# Substitutions in a minibinder against a nuclear transport factor 2 family protein

The target is a nuclear transport factor 2 family protein from a Flavobacteriaceae bacterium.

Target sequence: MKKLFLILLLIVASCQDKPIKNEAPLSGIIDQQNEKTTIVNEAPLSGIIDQQNEKTIIVEKLAQGYVDGKFEVAEAYFTEDGIHRVNDAEYTTEEIIAGYNFHSVLFDDIKHNDPWVTTMIYNNGQVFTNQWARWTGKSKITNEEHQIYFYCAWEWNGEKIIGTSCYFDTTIFESETQRYQEFLEVQLGL

Starting binder sequence: RRRRRRSRARRYIILLMAIMEIAKEIKKVKKEMAESDGDDTEDYEKLLKILKKEFRINRKKMQSLM

Structure prediction before any mutation:
Amino acid sequence: MKKLFLILLLIVASCQDKPIKNEAPLSGIIDQQNEKTTIVNEAPLSGIIDQQNEKTIIVEKLAQGYVDGKFEVAEAYFTEDGIHRVNDAEYTTEEIIAGYNFHSVLFDDIKHNDPWVTTMIYNNGQVFTNQWARWTGKSKITNEEHQIYFYCAWEWNGEKIIGTSCYFDTTIFESETQRYQEFLEVQLGL
Amino acid sequence: RRRRRRSRARRYIILLMAIMEIAKEIKKVKKEMAESDGDDTEDYEKLLKILKKEFRINRKKMQSLM
């Protein structure tokens, strides 16, 4: 009884909120702003997005190298002093290559499904190749399929990649690493 | 001067790479021991004991970083 009355009061208060989207002229304003924005956008964090860029094609090849368990192909493009991140963890070029190649130790049939890769060139001179995909792999130990959505930013300076920043749930990689080490202990009589 | 702190992530990767190499050496020694038909058994067993100890040490260090 009291809970139903309280719920009814909240509904009445919500219904008294003004409908803000009744600003129907926004469609016309947007159309006029589009005509006015034919002027070049010079903001430092504006620029162009180019799927056909050579850097996009290079990153797709490097991603295939990762999928094949041969991420050392990235050495041709990575600077030796490059900085690479997975979430908040930071790695050297050597460490990130070894870390990503270790995924092929844990999983069979690694794939990047539905890849979305494009290069952004900012007015401030920064260049990033952005990569979204759905990672899939089958655990070598459990035979279970896993799926992880991820994003990676590949930062360019000229013709070299000075760093990567990748964002994804690392839980299964951490748990499978533990499982692999326990499996090794049994296999090797440790 | 920029201070160089090795991250927990970097130490984790280094230890993981070491564990993988030690496991590879253990497999190699076991294969060689089997092929020797009992020759040098004491030397092989001593080497295996050292390698197994190093594996456990590195695994414990890696676990402490998690």
């Amino acid at each position: 009884m009291k809970k139903l009355f309280l719920i009814l009061l909240l509904i009445v208060a919500s219904c008294q909120d003004k409908p803000i989207k009744n600003e129907a002229p926004l469609s016309g304003i947007i159309d006029q702003q589009n005509e006015k924005t034919t002027i070049v956008n010079e903001a430092p964090l504006s620029g162009i997005i180019d799927q056909q860029n050579e850097k996009t094609i290079i990153v797709e090849k490097l991603a295939q190298g990762y999928v094949d368990g041969k991420f050392e192909v990235a050495e041709a493009y990575f600077t030796e002093d490059g900085i690479h991140r997975v979430n908040d963890a930071e790695y050297t070029t050597e460490e990130i290559i070894a870390g990503y190649n270790f995924h092929s130790v844990l999983f069979d049939d690694i794939k990047h499904n539905d890849p979305w890769v494009t290069t952004m060139i900012y007015n401030n001179g920064q260049v990033f190749t952005n990569q979204w995909a759905r990672w899939t792999g089958k655990s070598k130990i459990t035979n279970e399929e896993h799926q992880i959505y991820f994003y990676c930013a590949w930062e360019w300076n000229g013709e070299k990649i000075i760093g990567t920043s990748c964002y994804f749930d690392t839980t299964i990689f951490e748990s499978e690493t533990q499982r692999y080490q326990e499996f090794l202990e049994v296999q090797l009589g440790l | 001067r920029r201070r160089r702190r090795r991250s927990r992530a970097r130490r984790y990767i280094i230890l993981l790479m070491a564990i993988m190499e030690i496991a590879k050496e253990i497999k190699k020694v076991k294969k060689e021991m089997a092929e020797s038909d009992g020759d040098d058994t004491e030397d092989y067993e001593k080497l295996l004991k050292i390698l197994k100890k190093e594996f456990r040490i590195n695994r414990k260090k890696m676990q402490s970083l998690m």

Every structure and every statement about binding here comes from computation, not measurement.

## Met20Asp

Binder Met20, in helix 1, rests against target Phe102. What happens when a short, charged aspartate takes its place?

The mutant is predicted to bind better and becomes the baseline. Asp20 still touches Phe102 and adds a hydrogen bond to target Tyr180, while binder Ala9 and Ile19 gain contacts with target Ala89 and Gln181, respectively. The carboxylate probably suits the tyrosine hydroxyl better than methionine does.

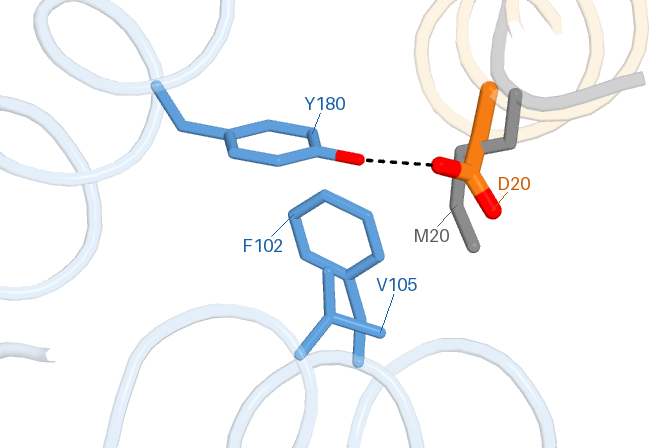
Met20Asp, with the old side chain in gray, the new one in orange, and target Phe102, Val105 and Tyr180 in blue. In every panel, a dashed line is a polar contact in that particular model; the text goes by what most predictions agree on, which may be fewer bonds.

## Arg6Asn

Arg6, in the binder's opening loop, lies against target Glu90 and forms a salt bridge with it. How does neutral asparagine compare?

It ranks about the same and is not kept. Asn6 has no lasting contact with the target, so the salt bridge seems to add little, as is common for exposed charges on flexible loops.

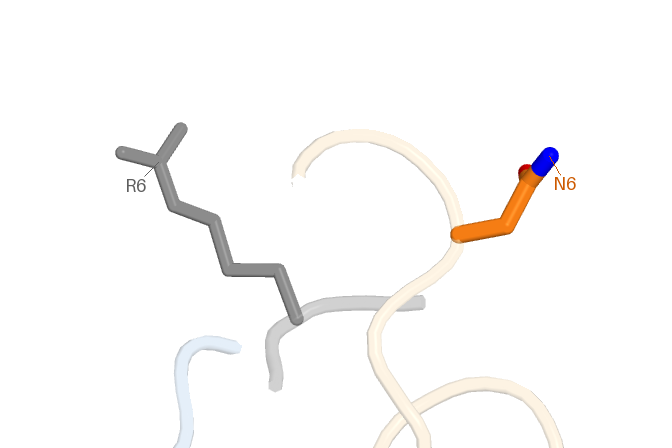
Arg6Asn, with the old binder overlaid on the new pose.

## Arg56His

Binder Arg56, in helix 2, only grazes target Leu190. Does histidine change anything?

Computed binding holds level, and the baseline stands. His56 meets Leu190 and hydrogen-bonds to its backbone. Binder Ile26 also reaches Leu190, and binder Arg59 hydrogen-bonds to target Gln181. These added contacts bring no evident benefit.

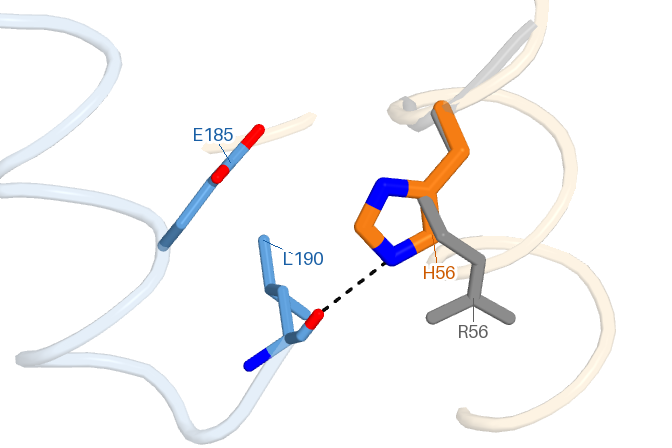
Arg56His beside target Glu185 and Leu190, with the old binder overlaid on the new pose.

## Arg5Ser

Binder loop residue Arg5 forms a salt bridge with target Asp88. What follows from a switch to serine?

The substitution is predicted to be tolerated, without gain, and is set aside. Ser5 only brushes Asp88, suggesting that this charge pair is also dispensable.

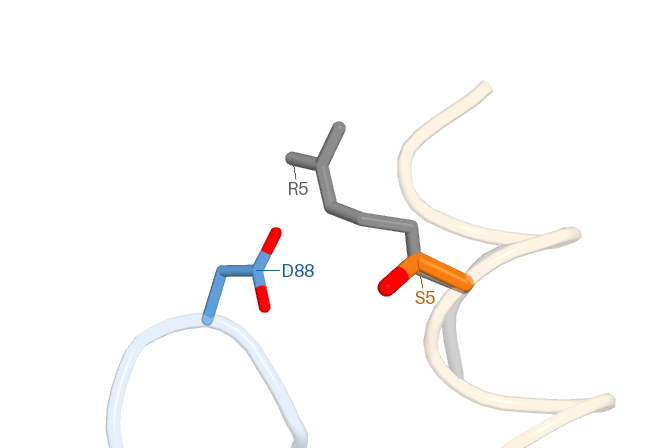
Arg5Ser beside target Asp88.

## Ile13Leu

In helix 1, binder Ile13 sits against target Tyr91 and Glu95. Does its isomer leucine behave differently?

Predicted affinity increases, and Leu13 joins the baseline. It keeps both neighbors and also reaches target Gly99. Binder Arg10 gains contact with Tyr91, and binder Leu16 with target Thr177, although binder Met17 leaves target Ala98 and binder Arg59 loses a salt bridge to target Glu182. Leucine branches farther from the backbone, which may fill the space over the glycine better, and it generally favors helices.

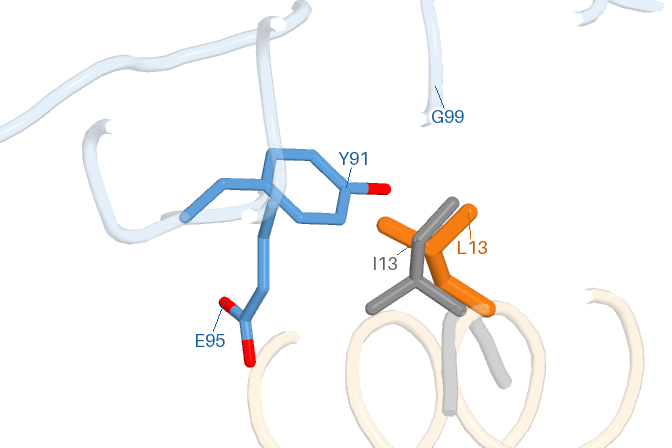
Ile13Leu with target Tyr91, Glu95 and Gly99.

## Tyr12Met + Met62Tyr

Binder Tyr12, in helix 1, hydrogen-bonds to target Gln178, and binder Met62, in helix 2, leans on target Gln181. What if they trade side chains?

Computed binding goes up, and both substitutions are carried forward. Met12 makes no persistent contact, whereas Tyr62 stays against Gln181 and hydrogen-bonds to target Thr177. Binder Leu16 now touches Gln181, binder Asp20 nestles against target Tyr180, and binder Lys27 hydrogen-bonds to target Gln187. A ring bearing a hydroxyl plausibly suits this polar patch, but neither substitution can be credited alone.

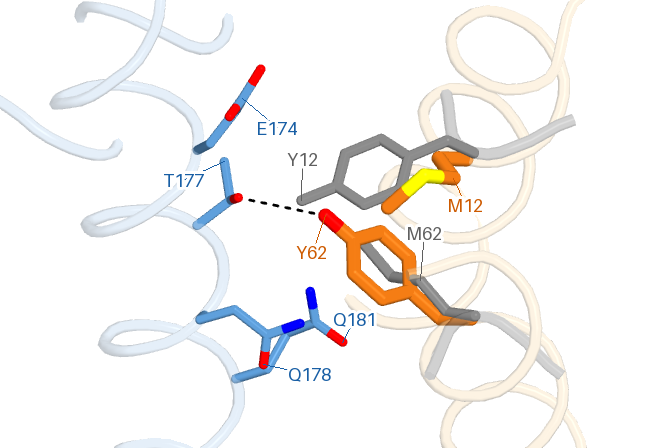
Tyr12Met + Met62Tyr with target Glu174, Thr177, Gln178 and Gln181.

## Ala9Gly

Binder Ala9, in helix 1, lightly touches target Ala89 and Tyr91. Does removing its methyl group matter?

The ranking hardly moves, so alanine stays. Gly9 retains only a faint contact with Tyr91, and the methyl group appears to contribute little.

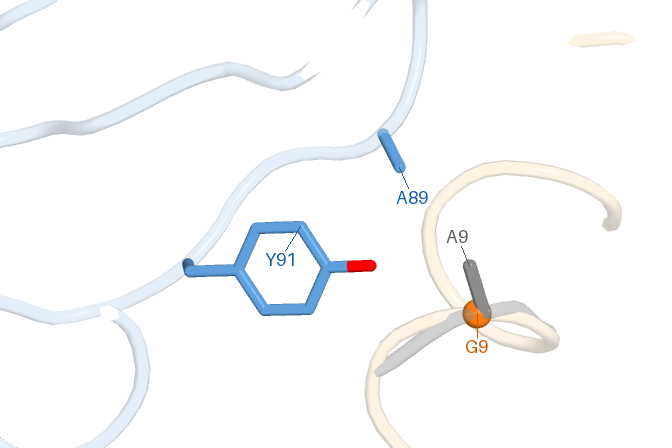
Ala9Gly near target Ala89 and Tyr91.

## Arg6Ser + Leu16Asn

In this baseline, binder loop residue Arg6 has no regular partner on the target, while Leu16 in helix 1 contacts target Phe102, Thr177 and Gln181. How do serine and asparagine fare there?

Predicted affinity is essentially unchanged, and neither is adopted. Ser6 is likewise unengaged. Asn16 still meets Phe102 and Thr177 and hydrogen-bonds to Gln181, while binder Tyr62 settles against Thr177. The polar bond may offset the loss of hydrophobic surface.

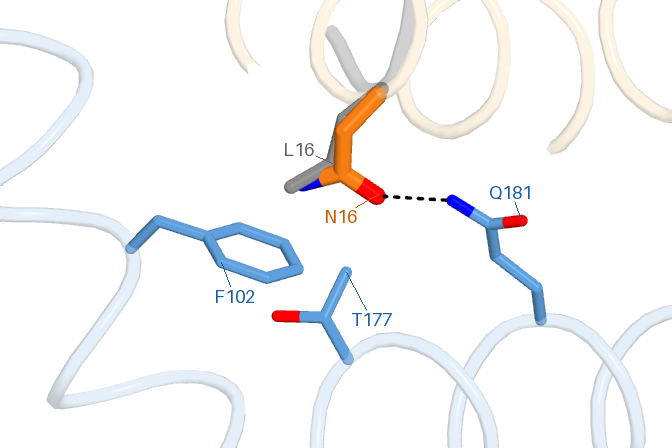
Leu16Asn with target Phe102, Thr177 and Gln181.

## Met66Ser

The binder's terminal Met66 lies against target Gln178. What does a small polar residue do here?

The mutant ranks alongside the baseline, which keeps methionine. Ser66 hydrogen-bonds to Gln178, so either the interactions are comparable or this chain end matters little.

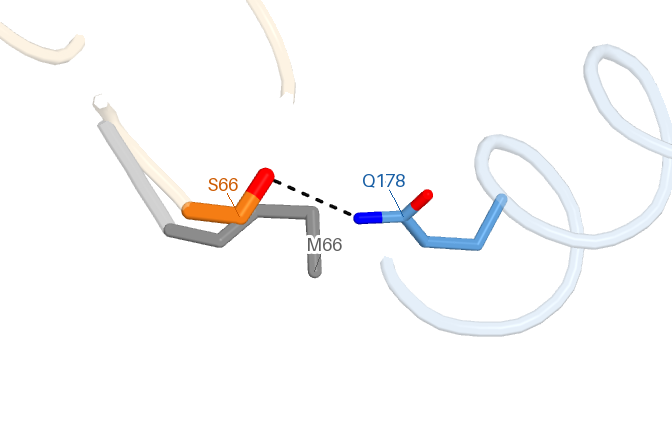
Met66Ser beside target Gln178.

## Ile19Val + Arg56His

Binder Ile19, in helix 1, contacts target Gln181, and Arg56, in helix 2, skims target Leu190. What comes of pairing valine at the first with histidine at the second?

This mutant is predicted to bind worse and is dropped. Val19 still touches Gln181, and His56 rests on target Glu185 and Leu190. Binder Ala9, Ile26 and Arg59 gain contacts with target Tyr91, Leu190 and Glu182, respectively. However, Gln181 loses its contact with binder Leu16 and its hydrogen bond to Arg59, and binder Lys27 loses its bond to target Gln187. A looser fit around Gln181 may outweigh the gains.

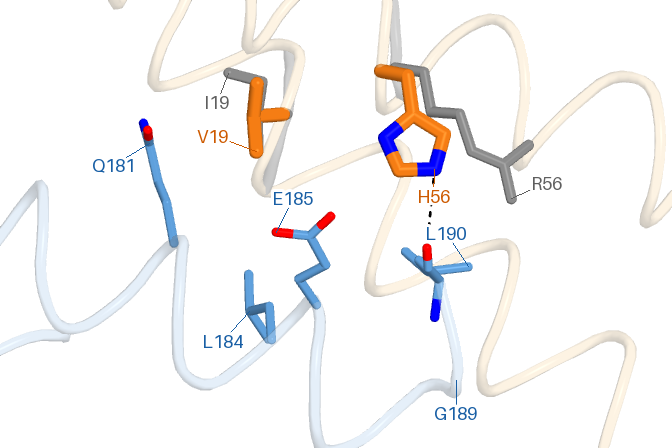
Ile19Val + Arg56His with target Gln181, Leu184, Glu185 and Leu190.

## Lys27Arg

Binder Lys27, in helix 1, hydrogen-bonds to target Gln187 and lies along target Leu188. How does a bulkier positive side chain compare?

Computed binding stays about where it is, and lysine remains. Arg27 keeps the hydrogen bond but gives up Leu188, a contact that seems inessential at this position.

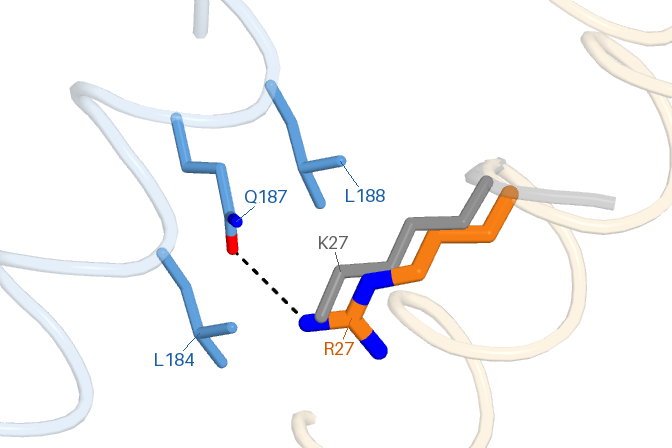
Lys27Arg with target Leu184, Gln187 and Leu188.

## Arg56His on the updated baseline

Binder Arg56 still makes only glancing contact with target Leu190. What does histidine do with binder Ile19 left intact?

It is predicted to be neutral and is not retained. His56 sits more fully against Leu190. Since histidine alone makes little difference, the decline with Ile19Val + Arg56His probably comes from the shorter valine or from the combination.

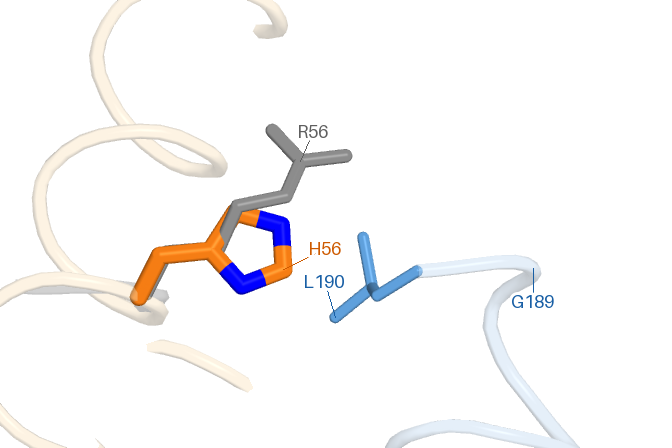
Arg56His beside target Gly189 and Leu190.

## Met17Phe + Glu21Ala

In binder helix 1, Met17 touches target Phe102, while Glu21 has no consistent target contact. What is the effect of an aromatic ring at 17 and alanine at 21?

The pair ranks about level with the baseline and is left out. Phe17 lies over target Ala98 and Gly99 instead of Phe102, and Ala21 stays uninvolved. This looks like an even exchange of packing surfaces.

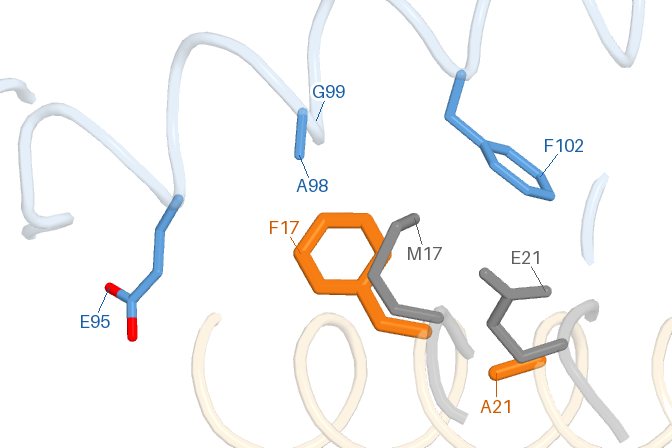
Met17Phe + Glu21Ala with target Glu95, Ala98, Gly99 and Phe102.

## Arg5Ser on the updated baseline

Binder loop residue Arg5 now has no stable contact with the target. Does serine act differently in this setting?

Again predicted affinity scarcely changes, and the baseline stands. Ser5 just grazes target Asp88, consistent with a minor role for this position.

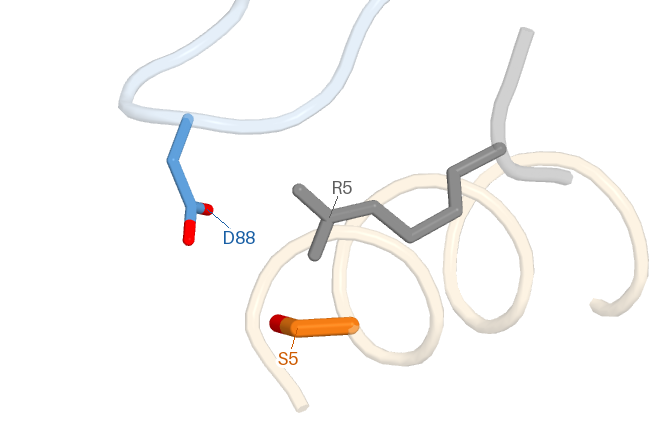
Arg5Ser near target Asp88, with the old binder overlaid on the new pose.

## Lys53Glu

Binder Lys53, in helix 2, makes no sustained target contact. Does reversing its charge have an effect?

The reversal is predicted to be tolerated but offers no advantage, so it is not kept. Glu53 also stays out of the interface, which likely explains the indifference.

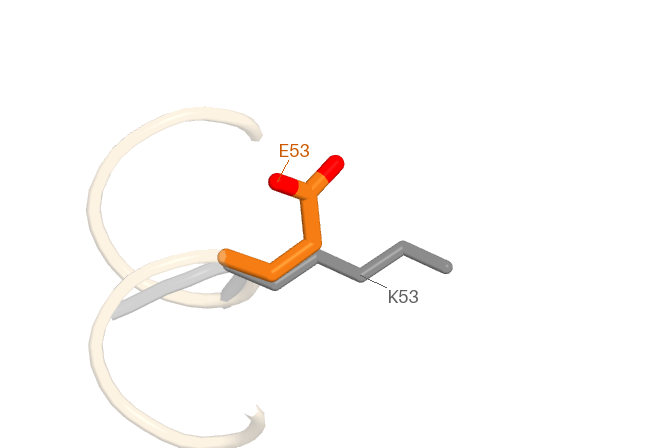
Close-up of Lys53Glu on the binder.

## Phe55Tyr

Binder Phe55, in helix 2, nests against target Leu184, Glu185 and Leu190. What does adding a hydroxyl to its ring do?

Predicted affinity decreases, so phenylalanine stays. Tyr55 hydrogen-bonds to Glu185 and still touches it and Leu190, but leaves Leu184. Binder Ile26 gains contact with Leu190, yet binder Leu16 and Ile19 lose target Gln181, and binder Asp20 no longer packs against target Tyr180. Accommodating the hydroxyl may shift the binder enough to loosen the fit of helix 1.

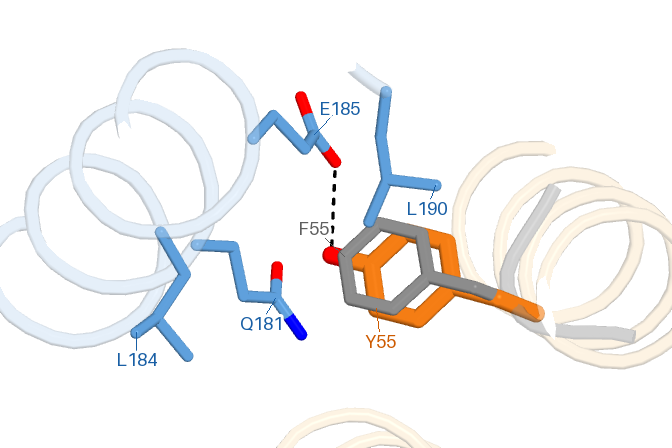
Phe55Tyr with target Gln181, Leu184, Glu185 and Leu190.

## Ser7Tyr

Binder loop residue Ser7 brushes target Ala89 and Glu90. How does a much larger tyrosine fare?

Computed binding is about the same, and serine is retained. Tyr7 finds no steady partner on the target, so its extra surface apparently goes unused.

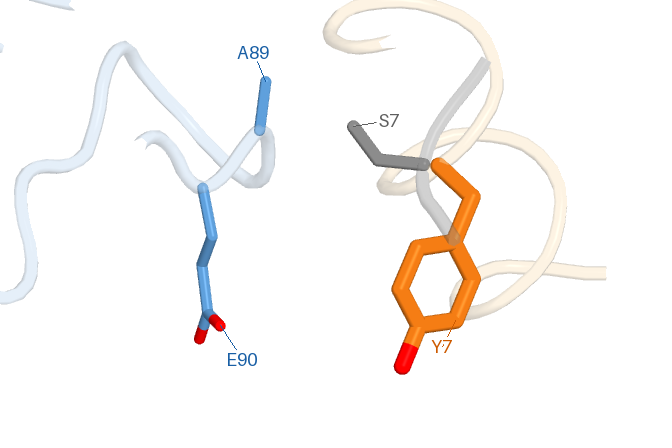
Ser7Tyr near target Ala89 and Glu90.

## What this target wants from a binder

The best design carries Tyr12Met + Ile13Leu + Met20Asp + Met62Tyr. It is predicted to bind far better than the starting binder, and its interface is modelled with confidence.

Final binder sequence: RRRRRRSRARRMLILLMAIDEIAKEIKKVKKEMAESDGDDTEDYEKLLKILKKEFRINRKKYQSLM

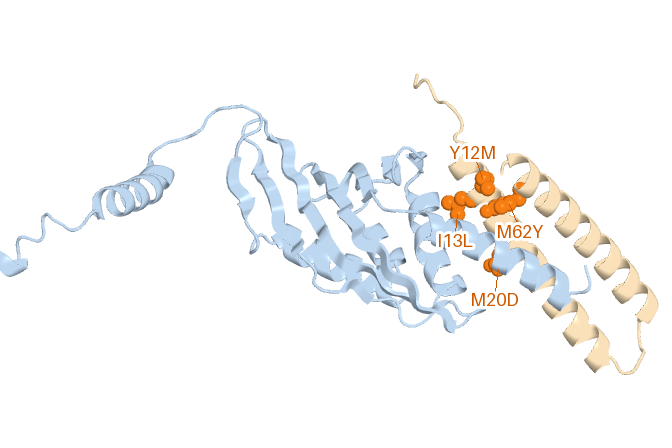
The final complex, with the target in pale blue, the binder in pale orange and the side chains that differ from the start as orange spheres.

The predictions favor two helices that combine hydrophobic packing with well-placed polar groups. On binder helix 1, they favor leucine at 13, against target Tyr91, Glu95 and Gly99, and aspartate at 20, touching target Phe102 and hydrogen-bonding to target Tyr180. Binder Arg10 pairs with Glu95, and binder Leu16 and Ile19 meet target Gln181, though asparagine appears acceptable at 16. Farther along, binder Ala23 and Ile26 cover target Leu184 and Leu188, binder Lys30 bonds to the Leu188 backbone, and either lysine or arginine at 27 reaches target Gln187.

On binder helix 2, they favor phenylalanine at 55 against target Leu184, Glu185 and Leu190, with binder Arg59 linking Gln181 and Glu185. Tyrosine at 62, bonded to target Thr177, is favored together with methionine at 12.

The predictions argue against Phe55Tyr and Ile19Val + Arg56His, both of which add contacts elsewhere while eroding those around target Gln181. They show little to gain from the substitutions tried in the binder's opening loop, at its far end or at position 53. A new contact seems most useful when the central packing survives it.